Nanobody variants against a bacterial toxin

The binder covers a surface of the toxin made of hydrophobic strand residues, an adjoining proline-containing loop and one side of a helix. This target is the toxin component of a bacterial toxin-antitoxin system, and the binder is a nanobody (VHH). All structures here, and all verdicts on whether a change helps binding, are computed rather than measured.

Target sequence: MEFEYDPAKSAKNLAKHGIDFEQAQRMWDNSKTVTLIAPNPGNDDVRYIVLGMIDGRHWTAITTKRGKRILIISVRRSRKNEEAYYDSQD

Starting nanobody: EVQLVESGGGLVQPGGSLRLSCAASGFTVSDYSMSWVRQAPGKGLEWIGRIDKYGSTKYNPSLKSLVTISRDNSKNTLYLQMNSLRAEDTATYYCARLVIGDSYLGYWGQGTTVTVSS

Co-folded model of the target and the binder:
């Protein structure tokens, strides 16, 4: 699994949400991730919503694809309905 | 369990029309917002539009004049009517149920392939 991100955005994400994009990559170390698609009426890069867990906490990542790489755009704590959905899957 | 099965794809000439079907089971289609998306070979997913539980539709502005989403509640089936098809409409077409309060595209089927060939 190869990742890409803007280091300035990663630092801002750490300040705002308590996690940087290096740490967020641990979401993909879990055997369970749930990937959804954000509705997007334009033809820009598709945004994927990835639900996962790190150390017993639910996180939601906003990503897109760059070839084989995953571009991490932002990461935040999951909302309650995102947690419930994640827990209801497998 | 939720299942969605798309059908009606195939080979069509440019300028032609095609209606795709999405048979739903495990839930009542009129209780949810439903969406169509497509993926052209080698491309990412493109959102086509959605129909909400009240029958109100919204479309990708670039496709609005070419597509119509409808449903038949007695058959628990969603439809995508496509007109004036072009080579760039060649894609695999998927229906999907919106999840997490209609925020994201969730459950979808295996897709049906449409090829527009001159």
């Amino acid at each position: 699994m190869e990742f890409e991100y803007d280091p300035a955005k990663s630092a801002k994400n750490l300040a705002k949400h308590g996690i940087d994009f290096e740490q967020a990559q641990r979401m993909w170390d879990n055997s369970k991730t749930v990937t959804l698609i954000a509705p997007n009426p334009g033809n820009d890069d598709v945004r994927y919503i990835v639900l996962g867990m790190i150390d017993g906490r639910h996180w939601t990542a906003i990503t897109t694809k760059r070839g084989k790489r995953i571009l991490i755009i932002s990461v935040r704590r999951s909302r309650k309905n995102e947690e419930a959905y994640y827990d209801s899957q497998d | 369990e939720v299942q969605l099965v798309e059908s009606g794809g195939g080979l069509v000439q440019p300028g032609g029309s095609l209606r795709l079907s999405c048979a739903a089971s495990g839930f009542t289609v009129s209780d949810y917002s439903m969406s169509w998306v497509r993926q052209a070979p080698g491309k990412g997913l493109e959102w086509i539009g959605r129909i909400d539980k009240y029958g109100s539709t919204k479309y990708n502005p670039s496709l609005k004049s070419l597509v119509t989403i409808s449903r038949d509640n007695s058959k628990n089936t969603l439809y995508l009517q496509m007109n004036s098809l072009r080579a760039e409409d060649t894609a695999t077409y998927y229906c999907a149920r919106l999840v997490i309060g209609d925020s994201y595209l969730g459950y979808w089927g295996q897709g049906t392939t449409v090829t527009v060939s001159s």

Numbering is sequential along each chain and follows no antibody scheme. At the start, the binder's CDR3 loop meets the strands and helix through V99, I100, Y104 and L105, while framework residues L45, W47, P61 and W108 cover target I37 and the loop after it. Each variant is made from, and compared with, the best design so far, called the parent. Substitutions are always in the binder.

The first variant, Y to R at position 104 with G to W at position 106, scores far below the parent. Binder Y104 rests against target L36, A38 and I49 and hydrogen-bonds to E82, while binder G106 only grazes target L36 and Y85. The variant cannot be placed reliably, so its contacts are unknown.

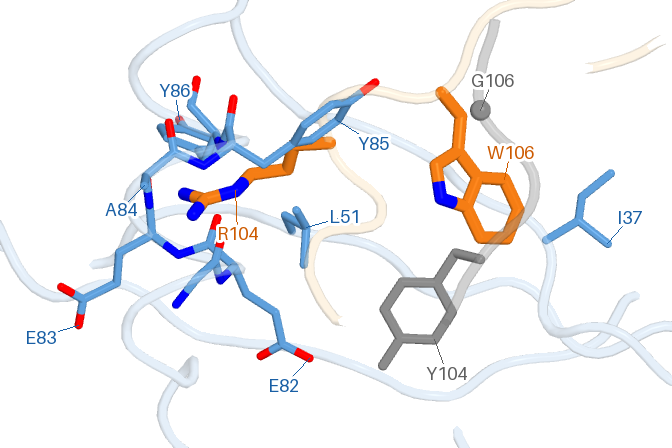
Y to R at position 104 and G to W at position 106, overlaid on the parent's pose, with old side chains gray, new ones orange and target residues, including I37, E82 and Y85, blue. Only one of the repeated predictions is pictured each time, with dashes for its possible hydrogen bonds; the text follows the consensus of the predictions, so the two can differ.

Combining V to W at position 99 with G to P at position 106 also scores far below the parent. V99 sits against target L36 and Y85. No dependable pose emerges; tryptophan may be too large, or proline may restrict the CDR3 backbone.

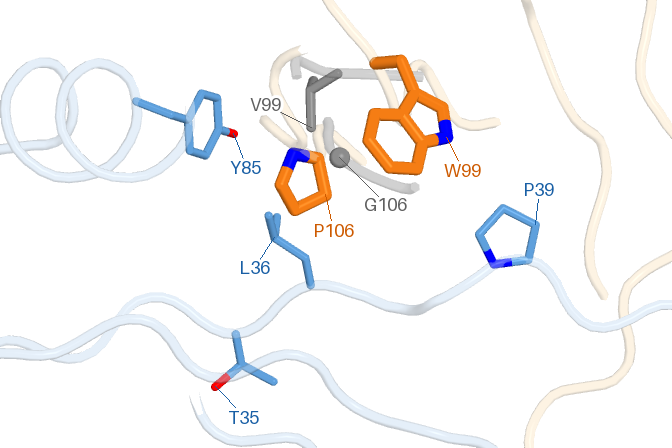
V to W at position 99 and G to P at position 106, overlaid on the parent's pose near target L36 and Y85.

With V to Y at position 99 and Y to W at position 104, the design scores far below the parent. Both substitutions enlarge side chains that meet target L36, so crowding is plausible, but the new arrangement is uncertain.

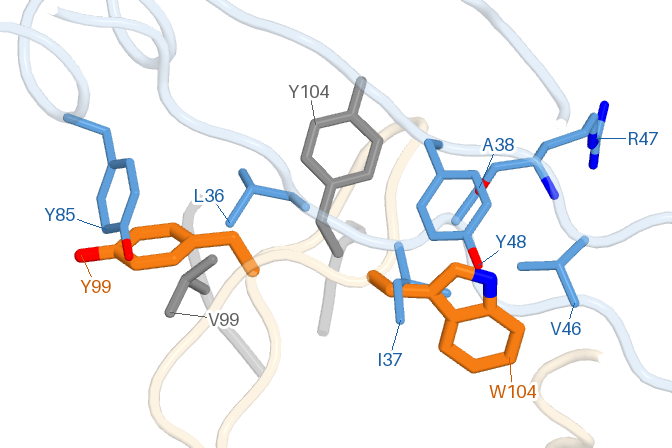
V to Y at position 99 and Y to W at position 104, overlaid on the parent's pose near target L36, A38 and Y85.

S to M at position 103 with L to V at position 105 scores below the parent. Binder S103 brushes target P39, while binder L105 lies against target I37 and shares a backbone hydrogen bond with it. Valine has less reach than leucine, but without a trustworthy pose the cause stays open.

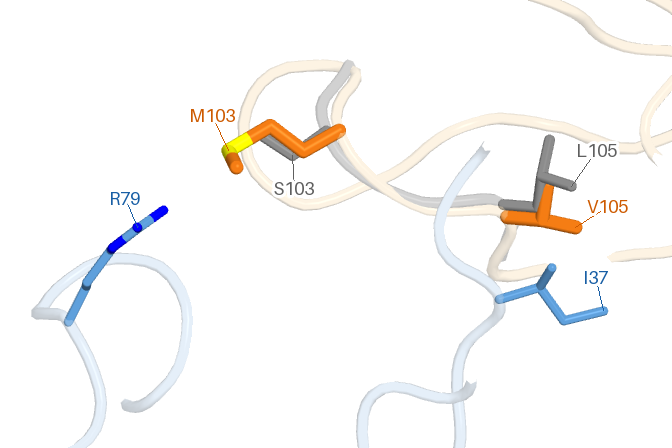
S to M at position 103 and L to V at position 105, with target I37 and R79.

I to L at position 100 with L to I at position 105 scores about level with the parent, which is retained. L100 keeps the contacts with target N81, E82 and Y85 but loses L36. I105 holds target I37 as leucine did, and binder Y104 loses its hydrogen bond to target E82. These isomer swaps preserve size and hydrophobicity, which may explain why they are tolerated.

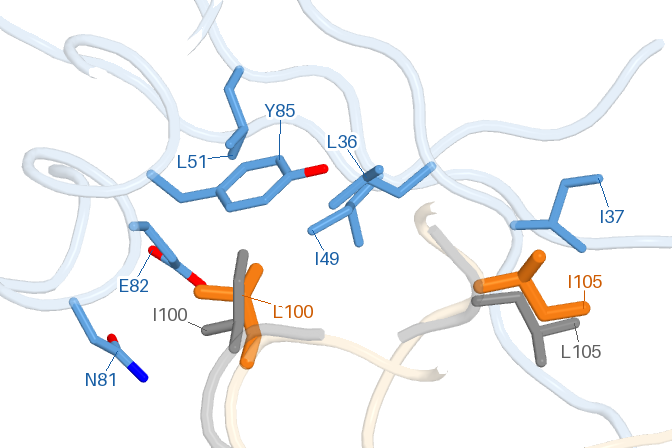
I to L at position 100 and L to I at position 105, with target I37, N81, E82 and Y85.

S to T at position 103 with G to N at position 106 scores above the parent, and both are carried forward. T103 skims target P39 as serine did, while the N106 amide adds a hydrogen bond to target Y85. The binder also shifts. Its G44 and L45 form backbone hydrogen bonds with target N43 and N40, respectively, and its E46 meets target P41. Binder L45, W47 and I100 lose contact with target I37, P41 and L36, respectively. Neither substitution can be credited alone.

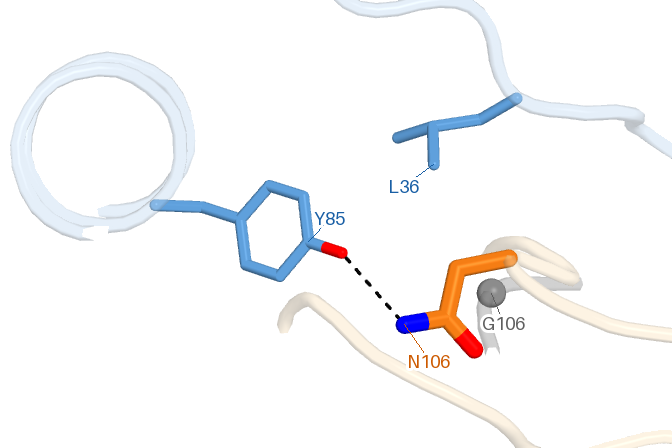
G to N at position 106, with target L36 and Y85.

A variant with Y to V at position 104 and L to T at position 105 scores far below this new parent. It removes the ring covering target L36, A38 and I49, and puts a polar group where leucine met target I37 and P39. Lost hydrophobic contact is a likely cause, though the pose is unresolved.

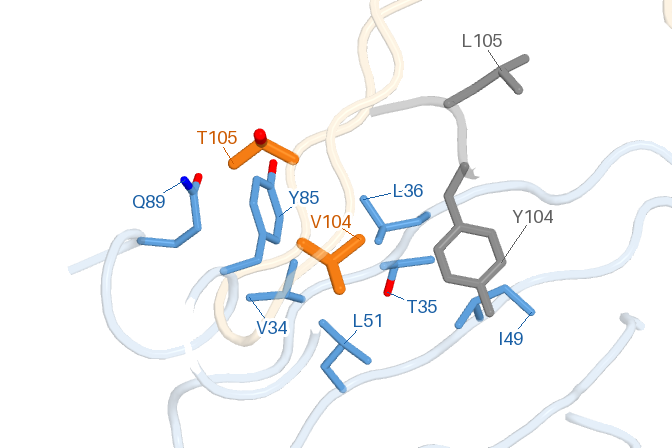
Y to V at position 104 and L to T at position 105, overlaid on the parent's pose near target L36 and I49.

Y to I at position 104 with N to W at position 106 scores far below the parent. The variant gives up the side chains that hydrogen-bond to target E82 and Y85, and has no reliable placement. Hydrophobicity alone may not suffice at position 104, although the tryptophan could also be responsible.

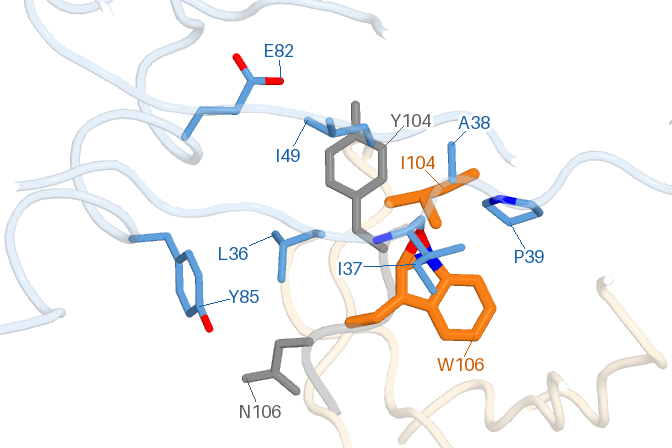
Y to I at position 104 and N to W at position 106, with target L36, I49, E82 and Y85.

Pairing L to F at position 98 with L to I at position 105 scores above the parent, and this variant replaces it. L98 had no steady target contact, whereas F98 reaches target P39, and aromatic rings often stack well on proline. I105 keeps leucine's contacts with target I37 and P39. The pose shifts again: binder L45 settles against target I37, V46 and Y48, and the recently gained framework contacts with target N40, P41 and N43 disappear. The new ring is an appealing explanation, but it is not tested alone.

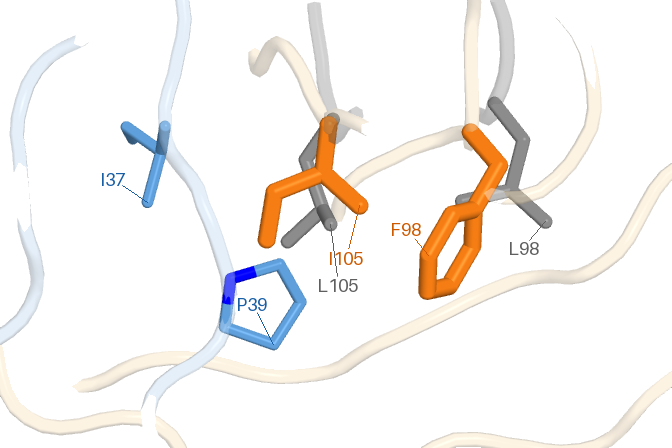
L to F at position 98 and L to I at position 105, with target I37 and P39.

I to L at position 105 with Y to R at position 107 scores roughly the same as the parent and is not kept. Leucine preserves the backbone bond and side-chain contacts, while R107 only brushes target I37, which the tyrosine leaned on. That tyrosine contact appears to matter little.

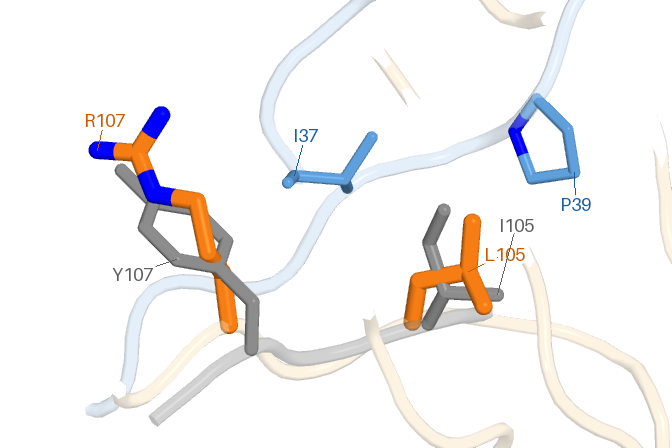
I to L at position 105 and Y to R at position 107, with target I37 and P39.

On its own, N to G at position 106 scores above the parent, so the original glycine is carried forward. In the parent, N106 lies against target L36 and no longer bonds to Y85. Glycine hardly reaches L36, and binder I105 loses contact with target P39, so the contacts do not explain the gain. Glycine's backbone freedom may suit this pose.

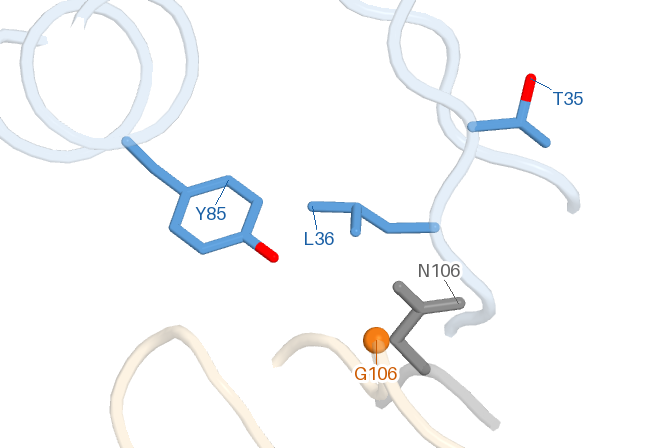
N to G at position 106, with target T35, L36 and Y85.

V to W at position 99, now made alone, scores far below the parent. Valine fits against target L36 and Y85, whereas the tryptophan variant finds no credible pose. This substitution is therefore enough to cause a large drop, probably because space between strand and helix is limited.

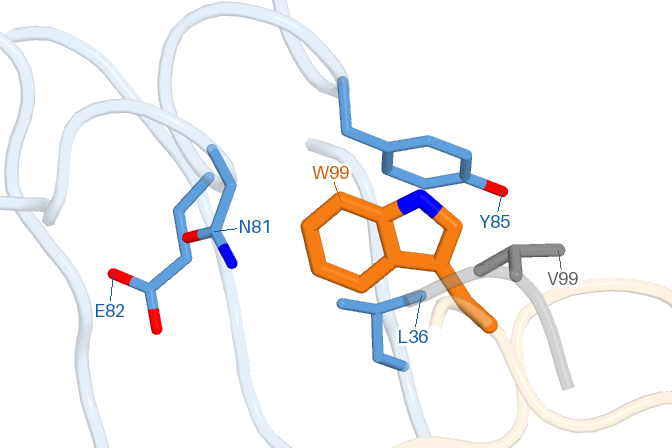
V to W at position 99, with target L36, N81, E82 and Y85.

The single substitution Y to A at position 104 scores far below the parent. The tyrosine here contacts target L36, A38, I49 and E82 and hydrogen-bonds to R76 and E82; alanine keeps only L36. Binder L45 also loses a backbone bond to target V46, and binder E46 parts from target D44. Tyrosine seems to suit this site by offering a ring to the hydrophobic residues and a hydroxyl to the charged ones.

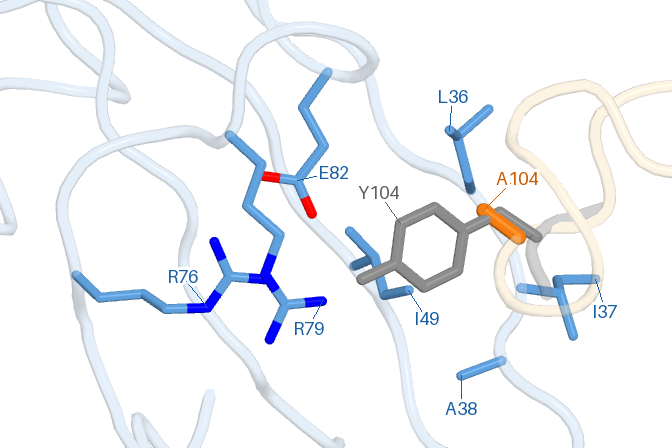
Y to A at position 104, with target L36, A38, I49, R76 and E82.

Together, V to W at position 99 and I to Y at position 100 score far below the parent. I100 normally lies along the target helix at N81, E82 and Y85, and the variant's contacts cannot be established. Since W99 is damaging alone, this says little about tyrosine at position 100.

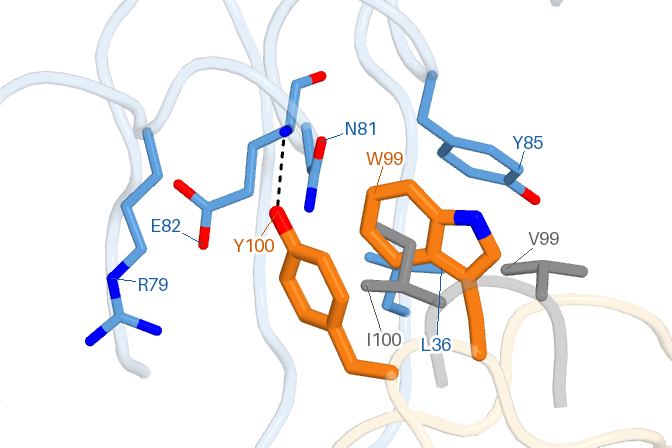
V to W at position 99 and I to Y at position 100, with target L36, N81, E82 and Y85.

I to R at position 105 with Y to V at position 107 scores far below the parent. I105 holds target I37 through both backbone and side chain, while Y107 now only grazes target Y85. A charge beside hydrophobic I37 is the likelier problem, but the pose is uncertain and the two effects are not separated.

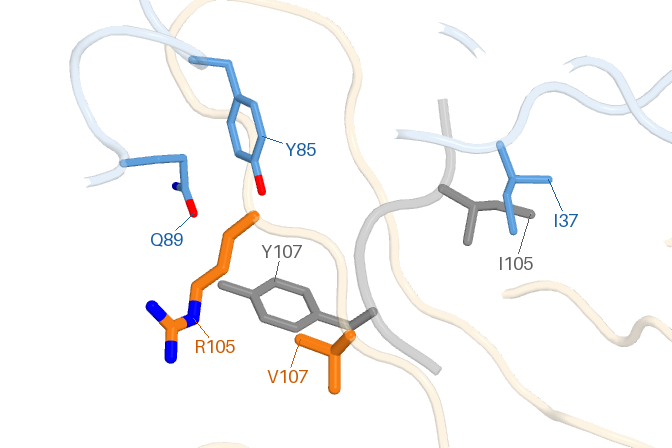
I to R at position 105 and Y to V at position 107, overlaid on the parent's pose near target I37 and Y85.

With I to P at position 100, the variant scores far below the parent. Isoleucine's contacts with target N81, E82 and Y85 give way to an undetermined pose. Proline may both cover less of the helix and distort CDR3.

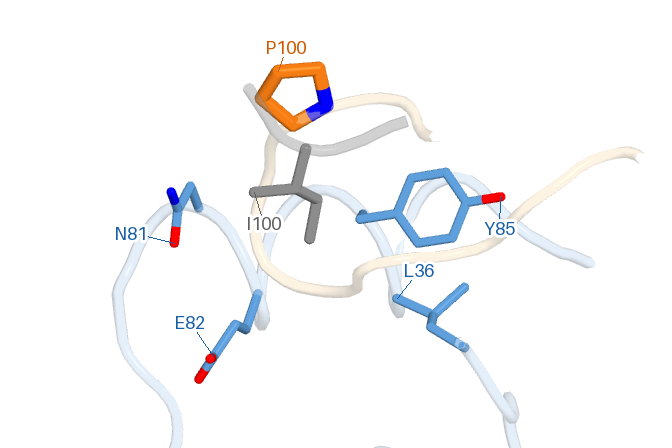
I to P at position 100, overlaid on the parent's pose near target N81, E82 and Y85.

F to L at position 98 with Y to F at position 104 scores far below the parent. This removes both the ring on target P39 and the hydroxyl available to target R76 and E82, and leaves no dependable pose. Earlier parents have a defined pose with L98, which hints that the hydroxyl matters without isolating it.

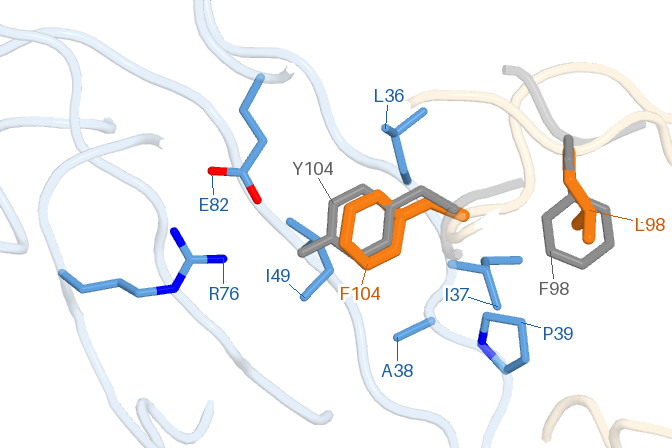
F to L at position 98 and Y to F at position 104, with target P39, R76 and E82.

The best design overall is the parent produced by restoring G106. It scores far above the starting nanobody, and its interface is predicted with confidence. It carries L to F at position 98, S to T at position 103 and L to I at position 105.

Final nanobody: EVQLVESGGGLVQPGGSLRLSCAASGFTVSDYSMSWVRQAPGKGLEWIGRIDKYGSTKYNPSLKSLVTISRDNSKNTLYLQMNSLRAEDTATYYCARFVIGDTYIGYWGQGTTVTVSS

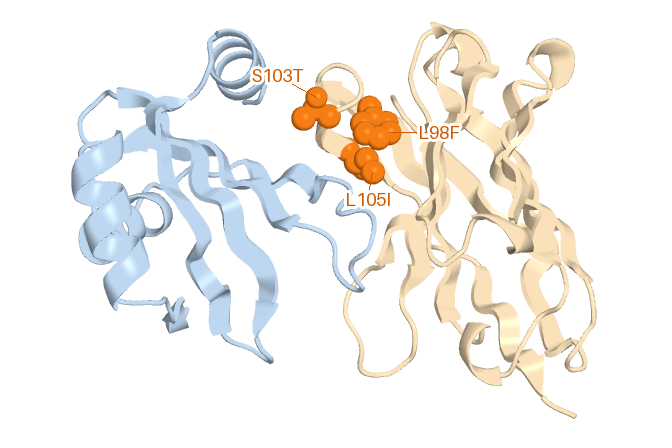
The final complex, with the target pale blue, the binder pale orange and side chains that differ from the start as orange spheres.

Against this target, the predictions favor a largely hydrophobic CDR3 with tyrosine at position 104, bridging target L36, A38 and I49 to R76 and E82. They favor a compact valine at position 99 against target L36 and Y85, and isoleucine or leucine at positions 100 and 105, the first along the helix and the second paired with target I37. Phenylalanine at position 98 over target P39 and glycine at position 106 complete the best arrangement, while the contribution of T103 is unclear. Binder framework residues L45, E46, W47, P61 and W108 extend the interface over the target loop and neighboring strands.

The predictions argue against shrinking Y104 to alanine, tryptophan at position 99 and proline at position 100. On the weaker evidence of paired substitutions, they also disfavor the other replacements tried for Y104, tyrosine at position 99, smaller, polar or charged residues at position 105, and tryptophan at position 106.